# Side-chain replacements in a minibinder for a (2Fe-2S)-binding protein

The target, a (2Fe-2S)-binding protein: MTWTKVLAADALTPGGREVVKVGDRKILVLNHQGQLYAVDNSCPHMKLPMKKGKITEDGAIACPFHRSVFDLRTGEVKNWTPFPPVVGKALGMISPEKALPVFPTRVEEGSIWVDA

The starting minibinder, of 94 residues: MKVLAVQFNDEYDNPAAYVLFEQKGKKKLALVAAMLDDDDNIEKLVVRVQGPYLMEDIPKEVRKEALKELLKYEDEMRKKGLDKWLKAIEKYLQ

The site consists mostly of target loops. It offers nonpolar side chains, including Met46, Leu48, Phe65, Phe83 and Pro84, along with helical Val87 and Leu91, and positive charges at Lys51, Lys52, Lys54 and Arg67. The binder meets it with four strands and their neighbouring loops.

All structures and outcomes here come from computation, and none is measured. Each trial is compared with the baseline, the best design up to that point.

## 1. Q7W

Is Q7W positive, negative or null for predicted affinity?

Positive, most likely. Gln7, on the binder's first strand, only grazes the target's Phe83, Pro84 and Pro85. Trp7 rests against target Pro84, Pro85 and Val87, and its broad ring probably suits this nonpolar patch better than a polar amide does. The binder also gains contacts from Asn14 to target Lys52 and from Leu20 to target Val87. This variant becomes the baseline.

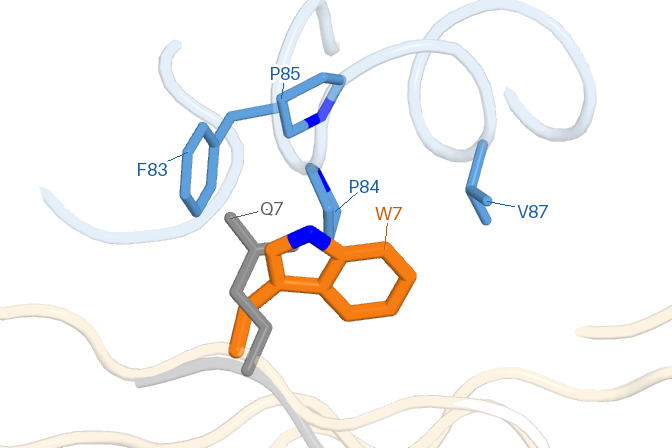
Q7W beside target Phe83, Pro84, Pro85 and Val87, with the old side chain gray, the new one orange and target residues blue. The close-ups each come from a single predicted structure, whose polar contacts are dashed; the discussion ignores those that don't recur across predictions.

## 2. N9D+Q50E+E74K

What effect is N9D+Q50E+E74K expected to have on binding?

A very unfavourable one: predicted binding suffers greatly. In the baseline, binder Asn9 hydrogen-bonds to the target's Arg67 and Pro64 backbone. Binder Gln50 hydrogen-bonds to target His45 and touches Met46 and Leu91, while Glu74, in the binder's first helix, makes no lasting contact. The variant cannot be placed reliably on the target, so its contacts are unknown and no single replacement can be blamed. The baseline stays.

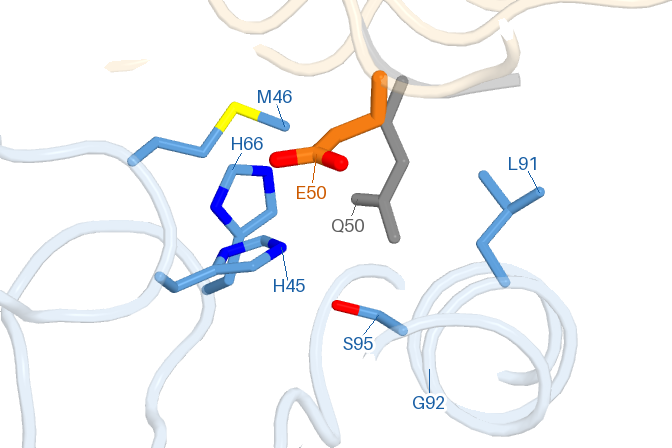
Q50E, with the variant laid onto the earlier pose, near target His45, Met46, His66 and Leu91.

## 3. L31I+Q50E+W85F

Does predicted binding drop with L31I+Q50E+W85F?

No, it climbs sharply. Ile31, on the binder's third strand, touches target Leu48, Phe65 and His66, just as leucine does. Binder Glu50 keeps the hydrogen bond to target His45 and the contact with Met46, and now lies against His45 while leaving Leu91. Position 85, in the binder's second helix, has no stable contact with either side chain.

Elsewhere, binder Ala33 meets target Leu48, binder Arg48 trades packing against target Met46 for a hydrogen bond to the Lys47 backbone, and binder Trp7 leaves target Pro85. Isoleucine may seat the sheet better, and a carboxylate may suit the histidine, but neither is tested alone. All three replacements join Q7W in the baseline.

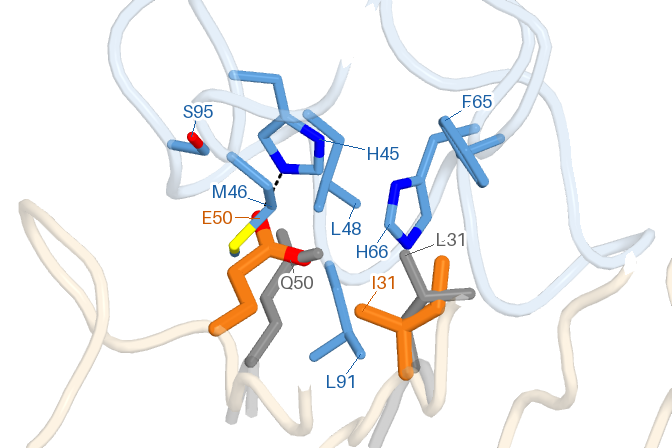
Q50E and L31I among target His45, Met46, Leu48, Phe65 and His66.

## 4. Y18F

Is the Y18F variant predicted to bind more tightly or more loosely than the baseline?

More loosely. Tyr18, on the binder's second strand, nestles among target Phe65, His66, Phe83 and Pro84 and hydrogen-bonds to the Phe65 backbone. Phenylalanine keeps those neighbours but lacks the hydroxyl. The missing bond is the likely cost, and new contacts from binder Trp7 and Leu36 do not repay it. Tyrosine stays.

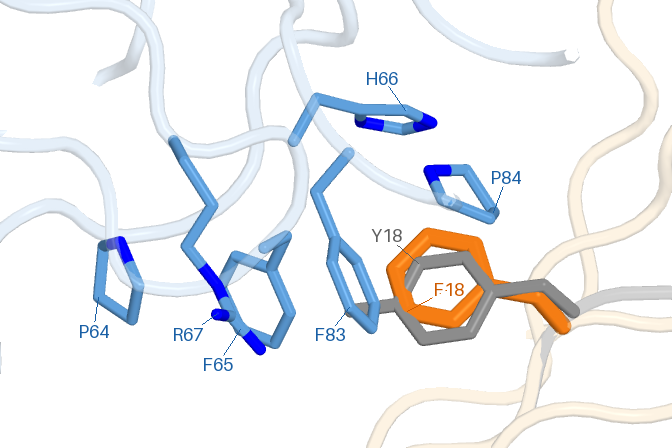
Y18F beside target Phe65, His66, Phe83 and Pro84.

## 5. Y12M

How does Y12M fare against the baseline in the prediction?

It fares worse. The binder's loop residue Tyr12 lies across target Gly53, Lys54, Pro64 and Arg67. Methionine keeps all but Gly53, while binder Asp13 and Leu36 pick up target Lys52. A flat, rigid ring probably covers this surface better than a narrow, flexible chain. The replacement is dropped.

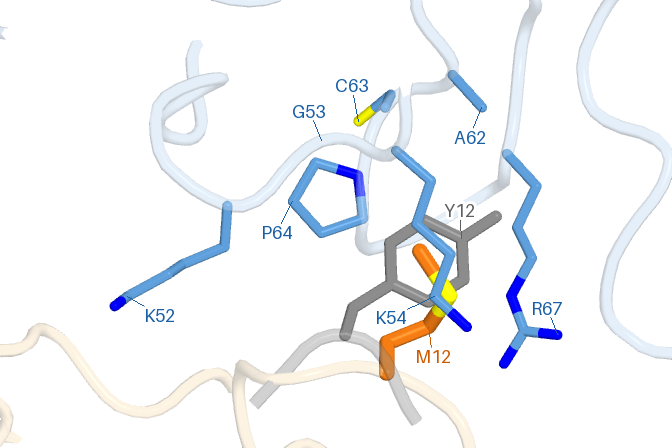
Y12M beside target Gly53, Lys54, Pro64 and Arg67.

## 6. N9D

Does N9D alone rate as positive, negative or null for predicted affinity?

Negative, most likely. Asn9, on the binder's first strand, hydrogen-bonds to both the Pro64 backbone and Arg67 of the target. Aspartate forms a salt bridge with that arginine and touches target Phe83, but loses the backbone bond. An amide can donate a hydrogen to a backbone carbonyl and a carboxylate cannot, which seems to matter more here than pairing charges. Asparagine stays.

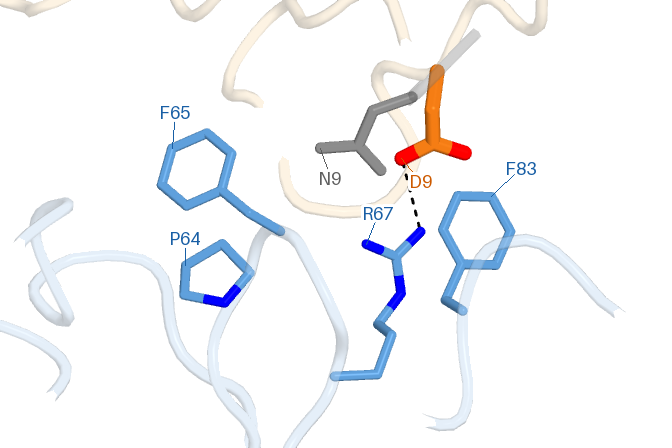
N9D beside target Pro64, Phe65, Arg67 and Phe83.

## 7. W7L+A33F+E50H

How does W7L+A33F+E50H affect modelled binding?

Unfavourably: binding is expected to suffer. Binder Leu7 touches target Phe83 and Pro84 but misses Val87, which tryptophan reaches. Binder Phe33 adds target Pro49 to alanine's contacts with Leu48 and Phe65. Binder His50 hydrogen-bonds to target His66 instead of His45.

The binder's Tyr18 and Ile31 also lose target His66, and its Leu20 loses target Val87. This suggests that the sheet sits differently, though the cause cannot be pinned on one replacement. None is kept.

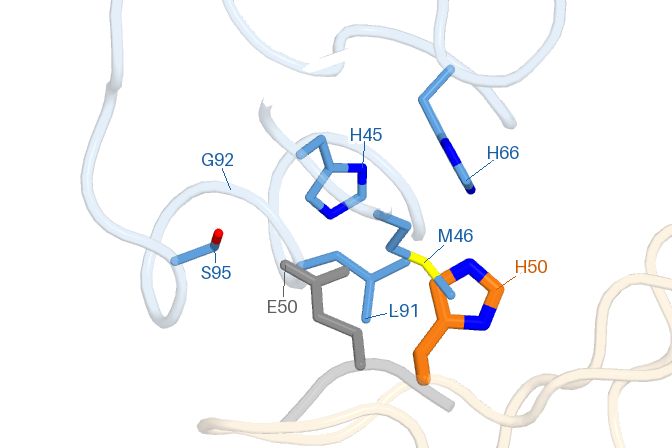
E50H near target His45, Met46, His66 and Leu91.

## 8. E50Y

Does computed binding drop with E50Y?

Yes, it drops. In this binder loop, tyrosine still touches target His45 and Met46, extends to Leu91 and Ser95, and hydrogen-bonds to target Thr81. It gives up glutamate's hydrogen bond to His45, however. That bond may be worth more than the added surface, so a wider reach need not mean a better design. Glutamate stays.

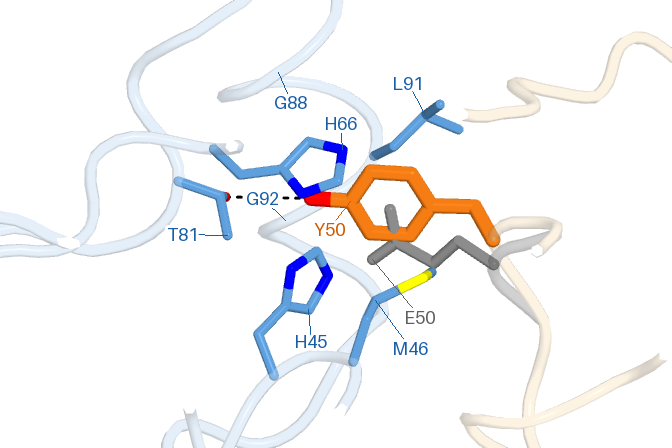
E50Y near target His45, Met46, Thr81 and Leu91.

## 9. W7R+D13Y+Y18F

Is W7R+D13Y+Y18F expected to tighten or loosen binding?

The prediction is for much looser binding. Binder Arg7 keeps target Pro84 but loses Val87, and brings a charge to a nonpolar patch. Binder Tyr13, in a loop, leans on target Lys52, which aspartate only brushes. Binder Phe18 loses the backbone hydrogen bond as well as its packing against target Phe65 and Pro84. The binder's Tyr12 and Leu29 shed contacts too.

Y18F alone costs less in trial 4, so one or both of its companions probably add to the damage. The baseline is unchanged.

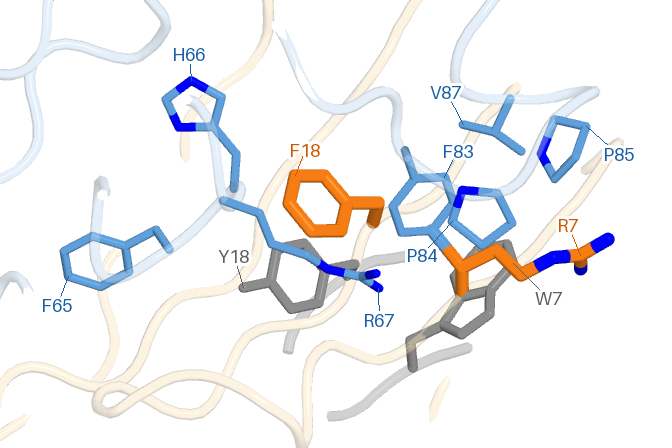
Y18F and W7R near target Phe65, His66, Phe83, Pro84 and Val87.

## 10. N9Y

How is N9Y predicted to fare relative to the baseline?

It fares far worse. Binder Tyr9 touches target Phe83 but makes neither of asparagine's hydrogen bonds, to the target's Pro64 backbone and Arg67. Binder Arg48 also loses its bond to the backbone of target Lys47. Aspartate at least holds on to the target arginine, which may explain why a bulky ring costs more. The replacement is discarded.

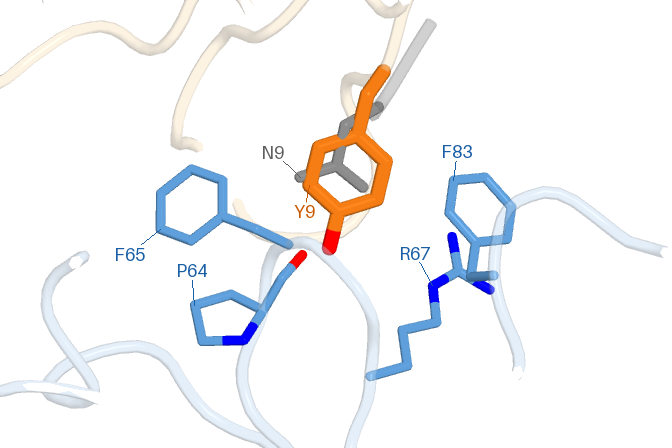
N9Y beside target Pro64, Phe65, Arg67 and Phe83.

## 11. P52V

For computed affinity, is P52V positive, negative or null?

Negative, most likely. The binder's Pro52 only skims target Ile94, Ser95 and Pro96, and valine makes no lasting contact, so direct contacts explain little. Nearby, binder Arg48 and Met55 both lose hold of target Lys47. Proline restricts the backbone and may keep this loop in a shape that positions them. It remains in the baseline.

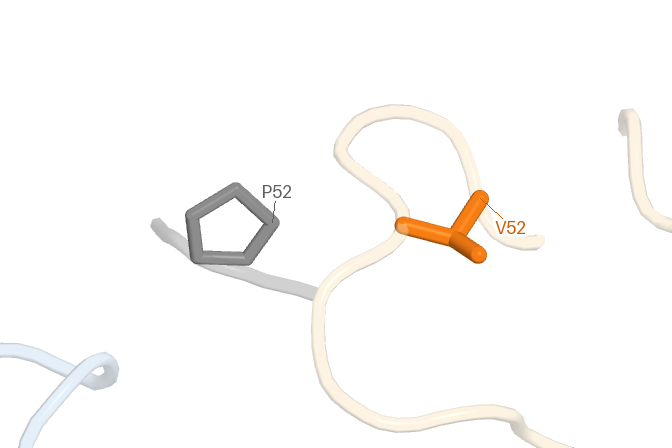
P52V, with the old binder laid onto the new pose and no target residue near enough to draw.

## 12. N9D+I31L+R48Q

What is the predicted effect of N9D+I31L+R48Q on binding?

Strongly unfavourable. Binder Asp9 again forms a salt bridge with target Arg67 and loses the Pro64 backbone. Binder Leu31 keeps target Leu48 and Phe65 but loses His66. On the binder's fourth strand, Arg48 bonds to the backbone of target Met46 and Lys47, whereas the shorter Gln48 keeps only the Met46 bond. Binder Glu50 also switches its hydrogen bond from target His45 to His66.

The loss exceeds that of N9D alone, but the shares of I31L and R48Q cannot be separated. None is carried forward.

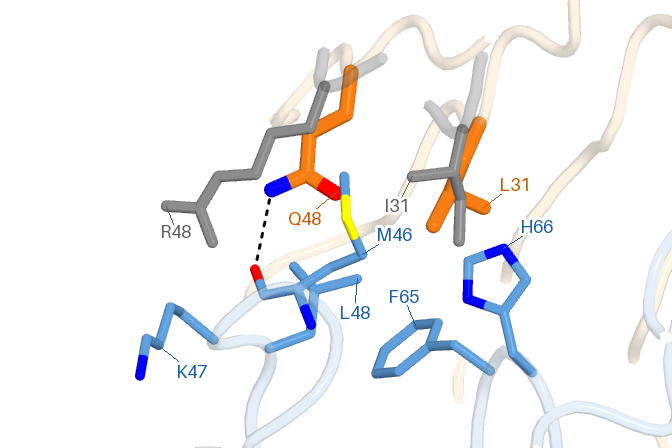
R48Q and I31L near target Met46, Lys47, Leu48, Phe65 and His66.

## 13. A33M

Does modelled binding drop with A33M?

Yes, it drops. On the binder's third strand, methionine touches the same target residues as alanine, Leu48 and Phe65. Around it, binder Ile31 loses target Leu48, binder Met35 loses target Pro49, and binder Tyr18 loses target His66. Despite some gains elsewhere, the longer side chain seems to prop its neighbours away from the target. Alanine stays.

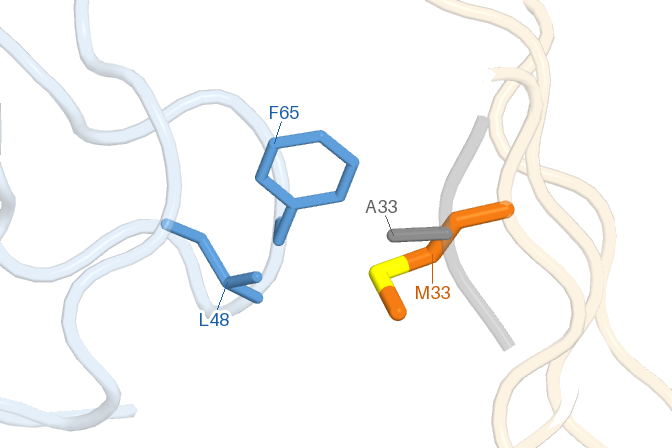
A33M beside target Leu48 and Phe65.

## 14. K27Q+L29I+A33I

Is K27Q+L29I+A33I predicted to bind more tightly or more loosely than the baseline?

More loosely. All three positions lie on the binder's third strand. Gln27 gives up lysine's faint contact with target Leu91, and Ile29 keeps target Val87 and Leu91 but loses Pro84. Ile33 still meets target Leu48 and Phe65.

As with A33M, binder Tyr18 loses target His66 and binder Ile31 loses target Leu48. Crowding at position 33 may therefore contribute, although this trial does not isolate it. The baseline stands.

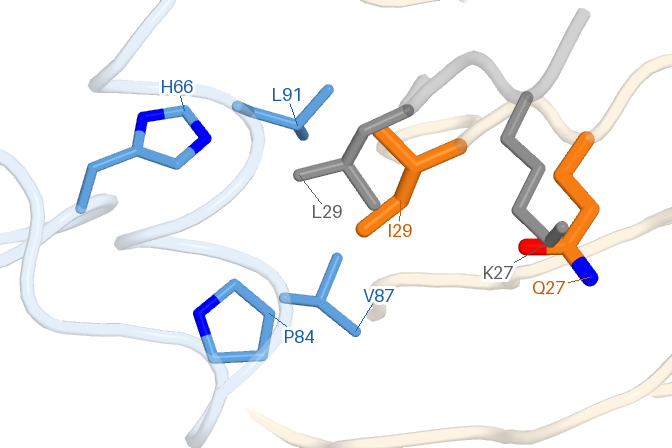
L29I and K27Q near target His66, Pro84, Val87 and Leu91.

## 15. A33L

How does A33L compare with the baseline in predicted binding?

It fares much worse. Leucine finds no partners beyond alanine's, target Leu48 and Phe65. Meanwhile binder Ile31 loses target Leu48 and His66, and binder Tyr18 also loses that histidine. A branched side chain may be harder to accommodate here than flexible methionine, which would fit the larger penalty. Alanine is retained.

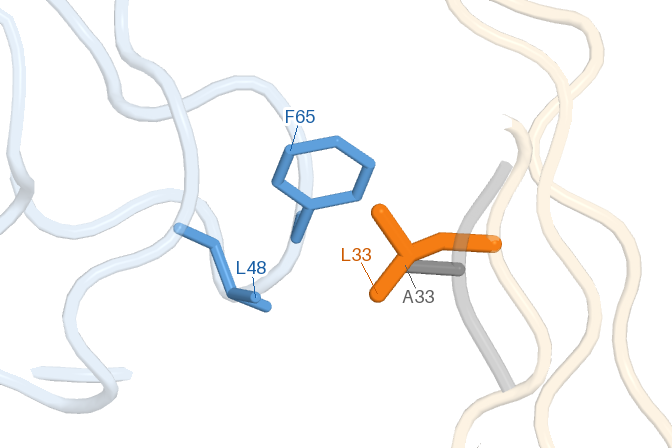
A33L beside target Leu48 and Phe65.

## 16. I31Y

Is I31Y expected to be positive, negative or null for affinity?

Strongly negative, most likely. Binder Ile31 fits against target Leu48, Phe65 and His66. The tyrosine variant has no dependable modelled position on the target, so there are no new contacts to compare. A large ring with a polar tip may simply not fit this space. Isoleucine stays.

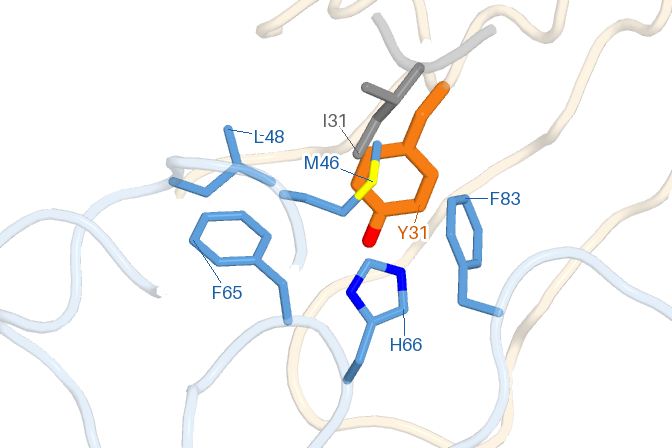
I31Y near target Met46, Leu48, Phe65, His66 and Phe83.

## 17. N9D+Y18F+F85I

What does N9D+Y18F+F85I do to predicted binding?

Predicted binding suffers badly. Binder Asp9 pairs with target Arg67 and binder Phe18 keeps tyrosine's ring contacts, but the hydrogen bonds to the backbone of target Pro64 and Phe65 are both gone. Binder Ile85, like phenylalanine, makes no stable target contact. The binder's Ala33 and Met55 also lose target Leu48 and Lys47, respectively.

N9D and Y18F each hurt alone, so their costs plausibly accumulate, while the part played by F85I is unknown. The variant is set aside.

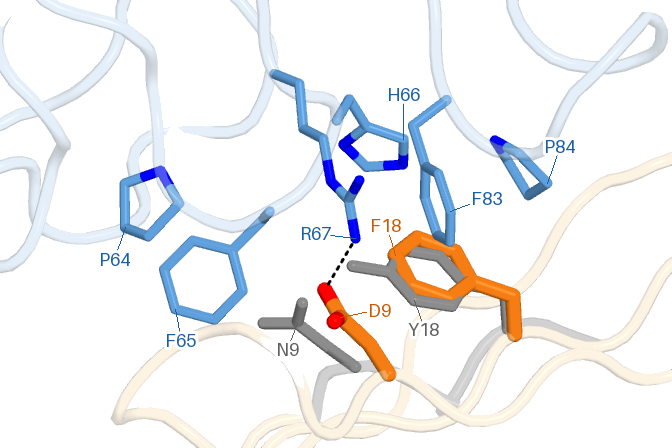
Y18F and N9D near target Pro64, Phe65, Arg67 and Phe83.

## The final design

The best design comes from trial 3. It carries Q7W+L31I+Q50E+W85F and is predicted, with a confidently modelled interface, to bind far better than the starting design.

Its sequence: MKVLAVWFNDEYDNPAAYVLFEQKGKKKLAIVAAMLDDDDNIEKLVVRVEGPYLMEDIPKEVRKEALKELLKYEDEMRKKGLDKFLKAIEKYLQ

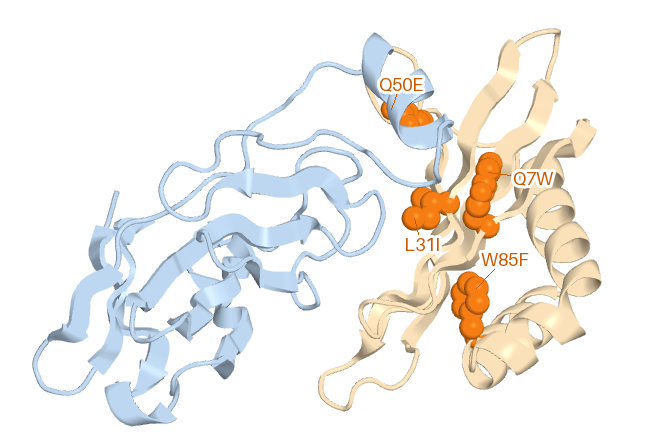
The final complex, with the target pale blue, the binder pale orange and side chains that differ from the start as orange spheres.

## What this target wants from a binder

The predictions favour side chains that hydrogen-bond to the target's exposed loop backbone: an amide at binder position 9 for target Pro64, and tyrosine at 18 for target Phe65. Even their close relatives, aspartate and phenylalanine, do worse. Binder Arg48 plays a similar role at target Met46 and Lys47, though it is replaced only in combination. Glutamate at 50, bonded to target His45, is preferred to tyrosine.

For packing, they favour tryptophan at binder position 7 over target Pro84 and Val87, and tyrosine at 12 across target Gly53, Lys54, Pro64 and Arg67. Facing target Leu48 and Phe65, the best design has a medium-sized aliphatic residue, isoleucine, at 31 and a small alanine at 33. Binder Leu29 covers target Pro84, Val87 and Leu91, and binder Pro52 appears to help through loop shape.

The predictions argue against adding bulk at binder positions 9, 31 and 33, and against trading a hydrogen bond to the target's backbone for a salt bridge or extra nonpolar contact.